Q: A phenylalanine sits on a strand beside a helix in the target, a DUF4286 family protein from Lewinella sp. W8. What would suit that surface in a nanobody binder?

The target sequence: MSCLILWGKEPTIVGKLSNVRNKPLRMILYEVTVTVTEPQLEEKWLHWMKTVHIPDLLKTGLISSFDVKRLLEVDTLTYCFTYHFPDLRSYEAYREQHAPRLQQDTLDNFPNQLRASRRLFELM

The starting nanobody: EVQLVESGGGLVQAGGSLRLFCAASGFTFSDYIDAWLRQAPGKRREWVALILSDGSTLYADSVKDRFTISRDNAKNTVSLQMNSLKPEDTAIYFCARFAIGRPMLWGQGTQVTVSS

Structure prediction before any mutation:
């Protein structure tokens, strides 16, 4: 049950952002928070992230930057991946053309082993 | 402050070779990925080659066996040897560095033009 929540749908941007074709573009931050459910999986998962998943994300050509942080002062092994897109159009291309396959690759390699949540921000 | 500066671009005949360099200055991390990407006129920027923190390399299918990425940690440089160049390789080439805990860094780009 809880594992189905880990792969929730990509956030959808609604409202006025879709109407700013001629306005200054703002960066979009796509944040994925991942908790590793069993400590012994952390090393294998981080290795896969570094050698397979992050390279696949970079190969889309849509990401201008990213950072990875580990959550401190908690009992969980929780990481935050924030992917920076130069504009909304780049994020939408990622969501429509790449995200389903990339998310399925994670599920195929780590079934029921990760919990994830996703948020979307505009950098003001 | 870390900066990436590309060099080595230019005009070359089809079938020829060029070597691109990317000099990194400032602070470095031990766990980062270096990359070359390119952007041809009217096309999306595409990745070309990656060198991972453990030294392993990955290439786009279009350049595999023709291009070689390498890294010199002592000089803090990344290079791209490009052999058997084709007109389709004409693009602005960018180096990039990804480090966990840091925003991605980009160079300003260097032009490569391959004439037939």
């Amino acid at each position: 049950m809880s594992c189905l929540i880990l792969w929730g749908k990509e956030p959808t941007i609604v409202g006025k952002l879709s109407n700013v074709r001629n306005k200054p573009l703002r960066m979009i931050l796509y944040e994925v928070t991942v908790t590793v459910t069993e400590p012994q999986l952390e090393e294998k998962w981080l290795h896969w992230m570094k050698t397979v998943h992050i390279p696949d994300l970079l190969k889309t050509g849509l990401i201008s930057s990213f950072d990875v942080k580990r959550l401190l002062e908690v009992d969980t092994l929780t990481y935050c991946f924030t992917y920076h897109f130069p504009d909304l159009r780049s994020y939408e291309a990622y969501r429509e053309q790449h995200a389903p396959r990339l998310q399925q690759d994670t599920l195929d390699n780590f079934p029921n082993q990760l919990r994830a949540s996703r948020r979307l921000f505009e950098l003001m | 402050e870390v900066q990436l500066v590309e060099s080595g671009g230019g005009l070359v005949q089809a079938g020829g070779s060029l070597r691109l360099f990317c000099a990194a200055s400032g602070f470095t991390f031990s766990d980062y990925i270096d990359a070359w990407l390119r952007q041809a006129p009217g096309k999306r920027r595409e990745w070309v080659a990656l060198i991972l923190s453990d030294g392993s390399t990955l290439y786009a299918d279009s350049v595999k066996d023709r291009f070689t990425i390498s890294r010199d940690n002592a000089k803090n440089t990344v290079s791209l040897q490009m052999n058997s160049l084709k007109p389709e390789d004409t693009a602005i080439y960018f180096c990039a560095r990804f480090a966990i805990g840091r925003p991605m860094l980009w160079g300003q780009g260097t032009q490569v033009t391959v004439s037939s």

A: Mutants offer clues, though all structures and effects on binding here are computed, with no experimental test. Numbering runs sequentially along each chain rather than by an antibody scheme. Every swap is in the binder, made on the best design so far.

Q: What does glutamine in place of Ile33, in CDR1, do?

A: Predicted affinity falls, so the starting design stays. Neither version has a reliably modelled position on the target, leaving no contacts to explain why.

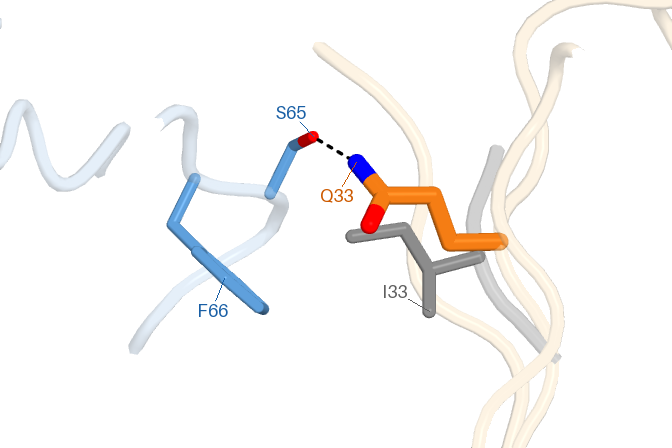
Glutamine in place of Ile33 near target Ser65 and Phe66, with the old binder overlaid on the new pose (old side chain gray, new orange, target blue). Throughout, dashed lines are the polar contacts of just the one model drawn; some don't hold up in repeat predictions, and the text doesn't count them.

Q: And valine in place of Gly101 with leucine in place of Met104, both in CDR3?

A: The pair is predicted to impair binding and is dropped. The binder's placement remains uncertain, as does the cause.

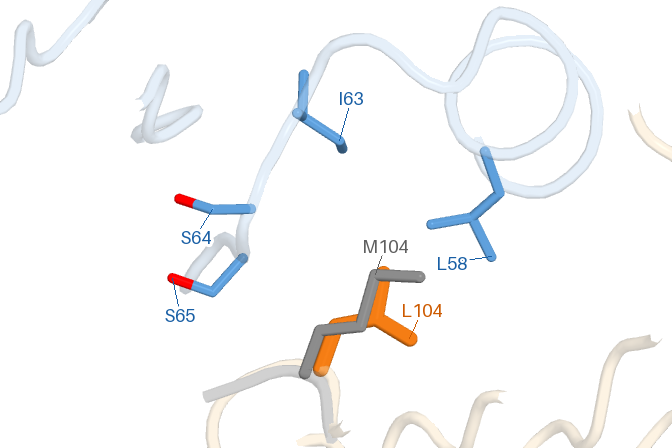
Leucine in place of Met104 near target Leu58, Ile63 and Ser65, with the old binder overlaid on the new pose.

Q: What about arginine in place of Ser56, in CDR2?

A: Predicted affinity rises, making this the best design so far. The binder now takes a defined position, with Arg56 hydrogen-bonding to the backbone of target Thr51. Arginine's longer reach may allow that bond.

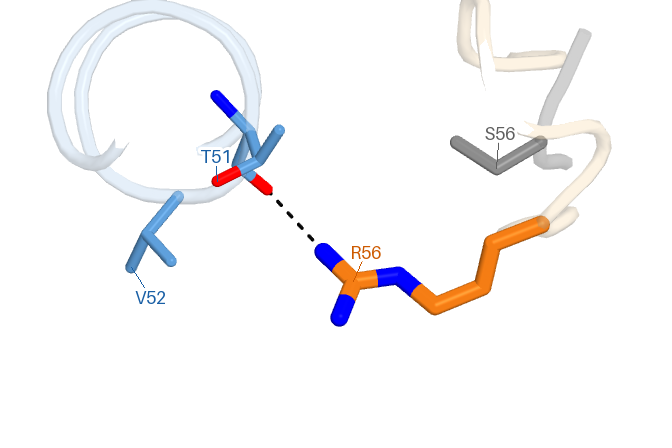
Arginine in place of Ser56, beside target Thr51 and Val52.

Q: How about methionine in place of Leu58 in CDR2, with leucine in place of Ile100 in CDR3?

A: They are predicted to be tolerated, without gain, and are not kept. Methionine retains leucine's contact with target Lys59 and adds Pro55. Leu100 still meets target Lys50 and Val68 but loses Ile54, so the changes may offset each other.

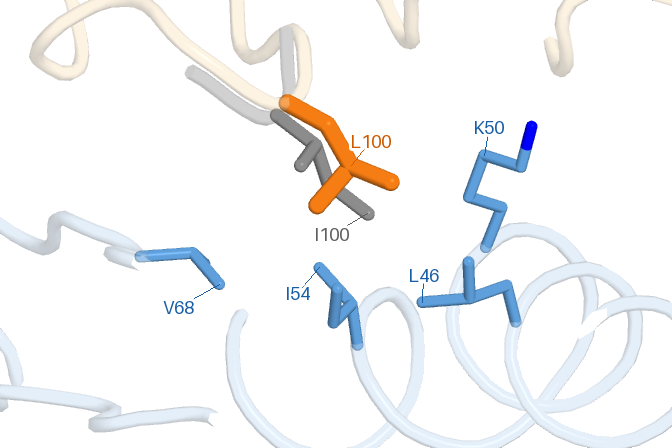
Leucine in place of Ile100, among target Lys50, Ile54 and Val68.

Q: What happens with glutamate in place of Leu50, in CDR2?

A: Predicted affinity falls sharply. Leu50 rests against target Pro55 and Lys59, whereas the mutant has no dependable placement. A carboxylate probably suits the proline ring and lysine's hydrocarbon stem poorly.

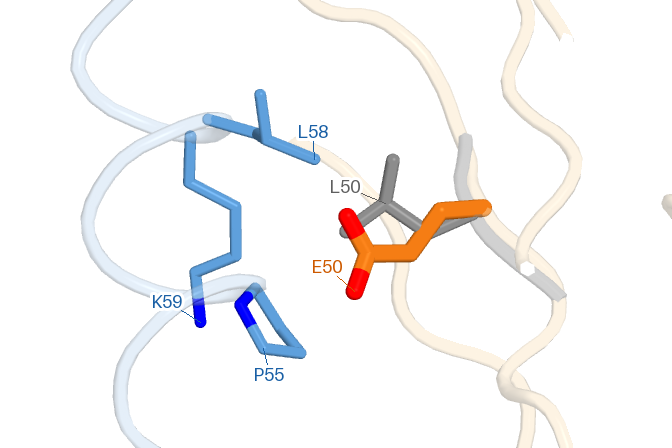
Glutamate in place of Leu50, overlaid on the earlier pose near target Pro55, Leu58 and Lys59.

Q: Consider tyrosine in place of Ile33, tryptophan in place of Leu50 and, in CDR3, glycine in place of Phe98.

A: This mutant is predicted to be very damaging. Ile33 and Leu50 ordinarily share target Pro55, while Phe98 covers target Ile54 and Phe66; now no clear binding arrangement emerges. Added bulk, the lost ring or both could be responsible.

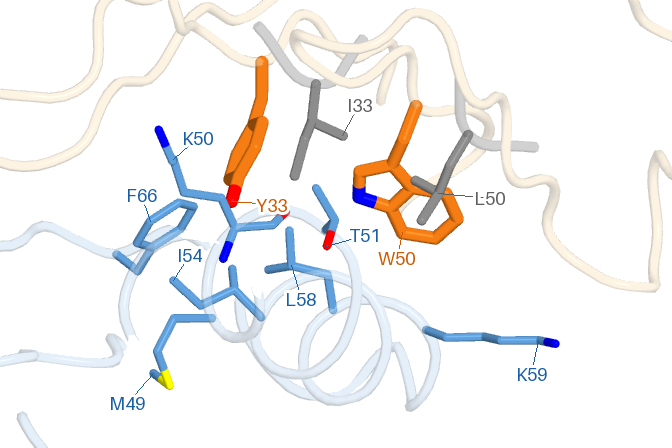
Tryptophan in place of Leu50 and tyrosine in place of Ile33, near target Lys50, Ile54 and Lys59.

Q: And asparagine in place of Phe98 with leucine in place of Ile100?

A: Predicted affinity again falls steeply, and the placement becomes uncertain. Losing the ring against target Ile54 and Phe66 seems the likelier cause, since Leu100 appears in a tolerated mutant, but neither swap is isolated.

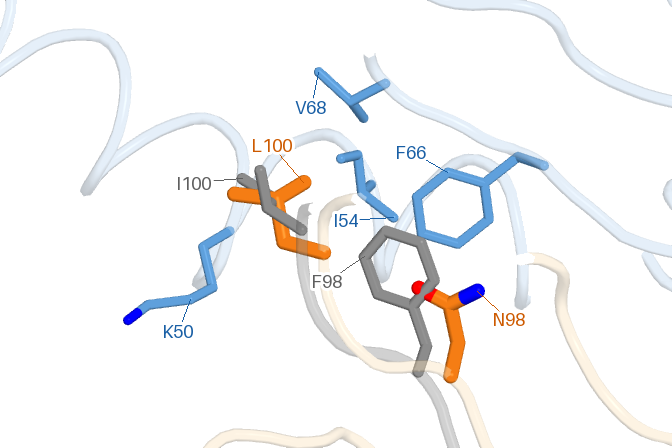
Asparagine in place of Phe98 and leucine in place of Ile100, near target Ile54, Phe66 and Val68.

Q: What of glutamate in place of Leu58, plus serine in place of Ala99 and glycine in place of Pro103 in CDR3?

A: Together they are predicted to improve binding greatly, and all three carry forward. Where leucine simply leans on target Lys59, Glu58 forms a salt bridge. Ser99 and Gly103 graze target Phe66, whereas their predecessors make no lasting contact.

The binder also shifts. Phe98 gains target Pro55 and Leu58, and Met104 gains target Ile63, while Leu50 and Leu52 leave target Pro55 and Leu52 also leaves target Thr51. Charge pairing and a better-seated ring plausibly both help, but the credit belongs to the set.

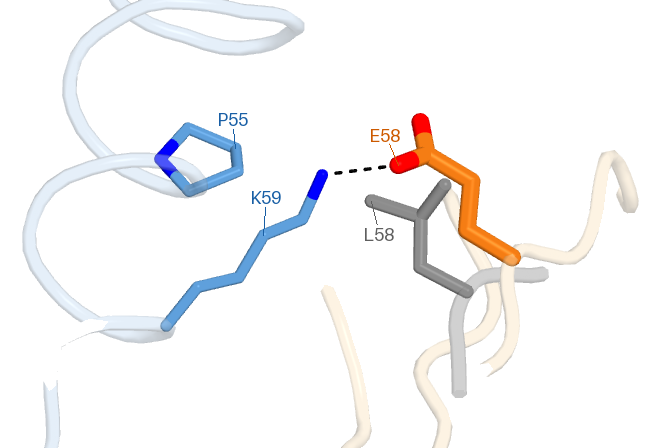
Glutamate in place of binder Leu58, beside target Pro55 and Lys59.

Q: How does methionine in place of Ile100 fare with valine in place of Gly103?

A: Predicted affinity falls a long way. Met100 keeps isoleucine's target partners, Lys50, Ile54 and Val68, and Val103 brushes target Ser65 as well as Phe66. Target Pro55 trades binder Phe98 for Leu50, and Met104 loses target Ile63. These modest changes hardly explain so large a drop.

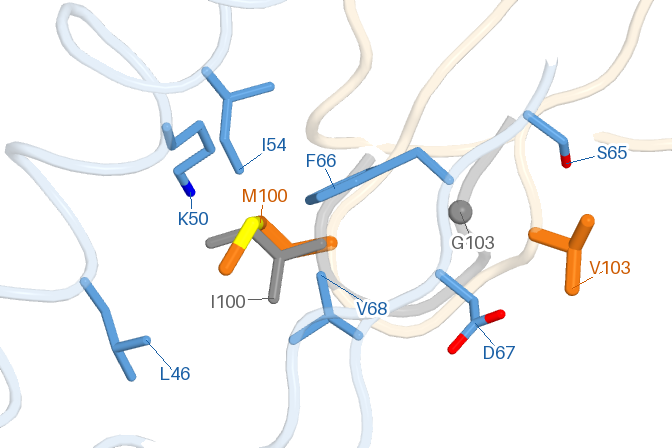
Methionine in place of Ile100 and valine in place of Gly103 near target Ile54, Phe66 and Val68, with the old binder overlaid on the new pose.

Q: And tyrosine in place of Ile100, alone?

A: It is predicted to impair binding severely. Tyrosine keeps target Lys50 and Val68 but loses Ile54. Target Pro55 exchanges binder Phe98 for Leu52, and Met104 leaves target Ile63. The large ring may fit badly enough to unsettle neighbouring contacts.

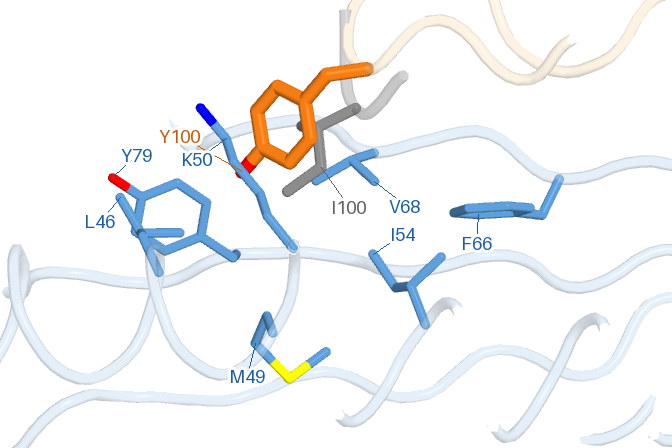
Tyrosine in place of Ile100, among target Lys50, Ile54 and Val68.

Q: What about serine in place of both Asp31 and Ala35 in CDR1, with proline in place of Ser99?

A: The combination is predicted to be highly damaging. Asp31's salt bridge to target Lys50 disappears, as do the light touches of Ala35 on target Leu58 and Ser99 on target Phe66. Phe98 and Ile100 also lose packing. New contacts, including a hydrogen bond from Arg44 to target Ser90, apparently cannot compensate.

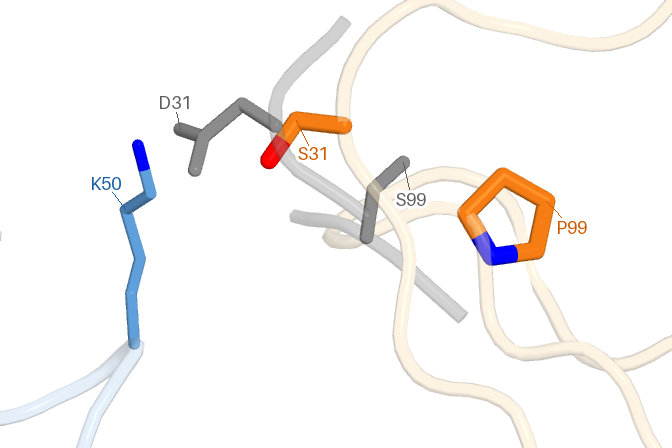
Serine in place of Asp31 and proline in place of Ser99, with target Lys50.

Q: And threonine in place of Ile33 with phenylalanine in place of Arg102, in CDR3?

A: These are predicted to be advantageous and join the best design so far. Ile33's faint contacts with target Lys50 and Pro55 vanish, and position 102 has no stable partner before or after. Framework Leu37 gains target Leu58, while Ile100 loses target Ile54 and Met104 loses target Ile63. The contacts leave the benefit unexplained.

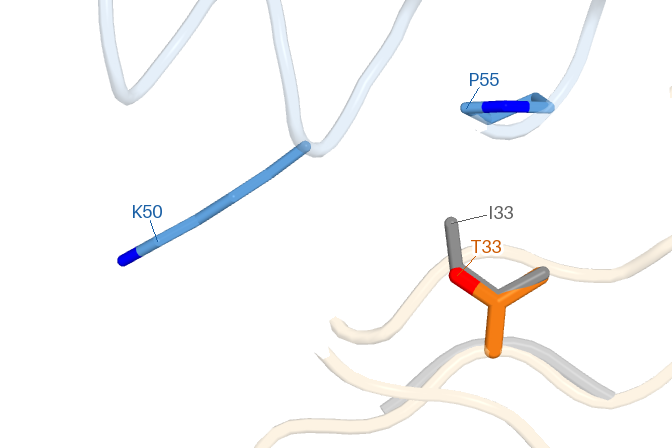
Threonine in place of Ile33, near target Lys50 and Pro55.

Q: Take proline in place of Leu52 in CDR2, aspartate in place of Arg56 and asparagine in place of Phe98.

A: Predicted affinity falls heavily, with no trustworthy placement. Beforehand, Leu52 and, faintly, Arg56 meet target Thr51, while Phe98 spans target Ile54, Pro55, Leu58 and Phe66. Small, polar asparagine probably covers that hydrophobic patch poorly, though the other swaps may contribute.

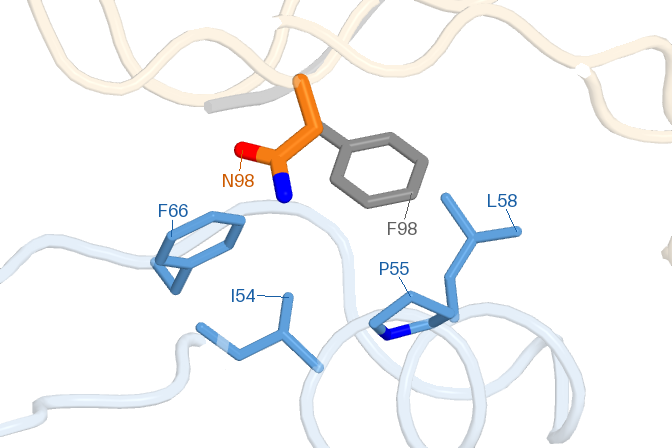
Asparagine in place of Phe98, overlaid on the earlier pose near target Ile54, Pro55, Leu58 and Phe66.

Q: What does tyrosine in place of Arg56 do?

A: Predicted affinity is about unchanged, so arginine stays. Arg56 by now only skims target Thr51 and tyrosine finds no regular partner, suggesting there is little to lose.

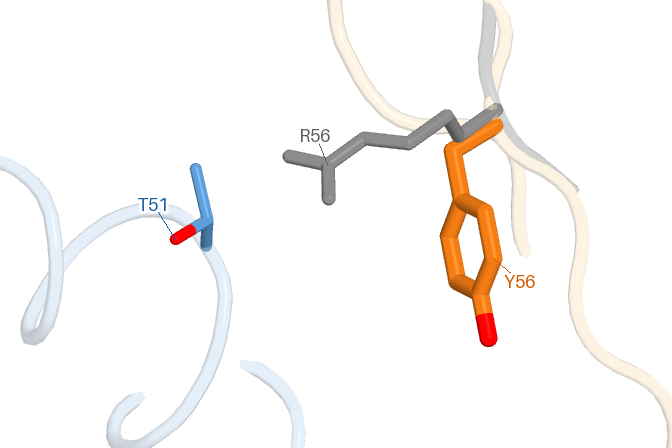
Tyrosine in place of Arg56, near target Thr51.

Q: How about asparagine in place of Arg56, isoleucine in place of Ser99 and tryptophan in place of Gly103?

A: They are predicted to impair binding badly. Light contacts with target Thr51 and Phe66 give way to an unresolved placement. Larger residues at 99 and 103 might crowd the target strand, but their effect cannot be separated from asparagine's.

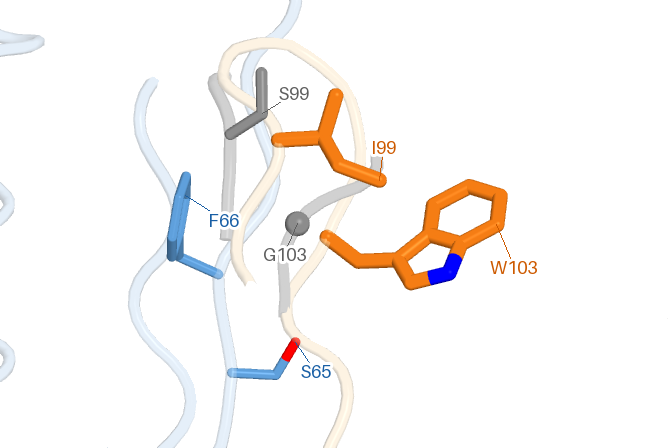
Tryptophan in place of Gly103 and isoleucine in place of Ser99, overlaid on the earlier pose near target Ser65 and Phe66.

Q: And glutamate in place of Leu50 on the present design?

A: Once more, predicted affinity falls sharply. The binder keeps a defined position, but leucine's packing against target Lys59 dwindles to glancing contacts with it and Pro55. Leu37 loses target Leu58, although Ile100 regains target Ile54. Position 50 seems to need hydrophobic character despite the nearby positive charge.

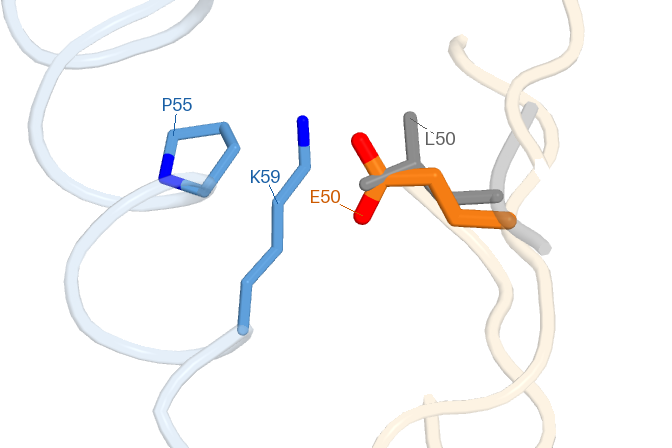
Glutamate in place of Leu50, beside target Pro55 and Lys59.

Q: What about leucine in place of Arg56?

A: It is predicted to be tolerated, with no advantage, and is not adopted. The marginal contact with target Thr51 goes and nothing replaces it, much as with tyrosine.

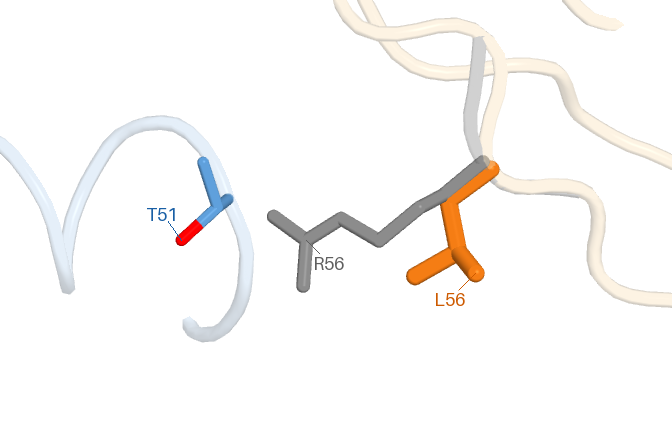
Leucine in place of Arg56, near target Thr51.

Q: Which design is best overall?

A: The one carrying Thr33, Arg56, Glu58, Ser99, Phe102 and Gly103. Its predicted affinity is far above the starting design's, and its interface is modelled with confidence.

Its sequence: EVQLVESGGGLVQAGGSLRLFCAASGFTFSDYTDAWLRQAPGKRREWVALILSDGRTEYADSVKDRFTISRDNAKNTVSLQMNSLKPEDTAIYFCARFSIGFGMLWGQGTQVTVSS

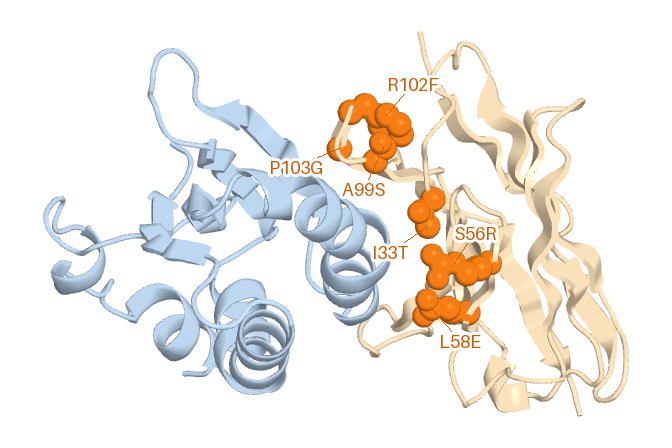
The final complex, target pale blue and binder pale orange, with side chains that differ from the start as orange spheres.

Q: What does this target want from a binder?

A: The predictions favor a hydrophobic centre flanked by acidic residues. Aromatic Phe98 covers target Ile54, Pro55, Leu58 and Phe66. Aliphatic Ile100 meets target Lys50 and Val68, Leu50 meets target Lys59, and Leu52 meets target Thr51. Asp31 and Glu58 pair with target Lys50 and Lys59 respectively, though neither they nor Phe98 are swapped alone. In support, Leu37 and Met104 contact target Leu58, and Trp106 hydrogen-bonds to the backbone of target Ser64.

Binder position 56 accepts arginine, tyrosine or leucine, while small residues appear preferable at 99 and 103. The predictions argue against glutamate at 50, tyrosine at 100 and combinations that remove the ring at 98.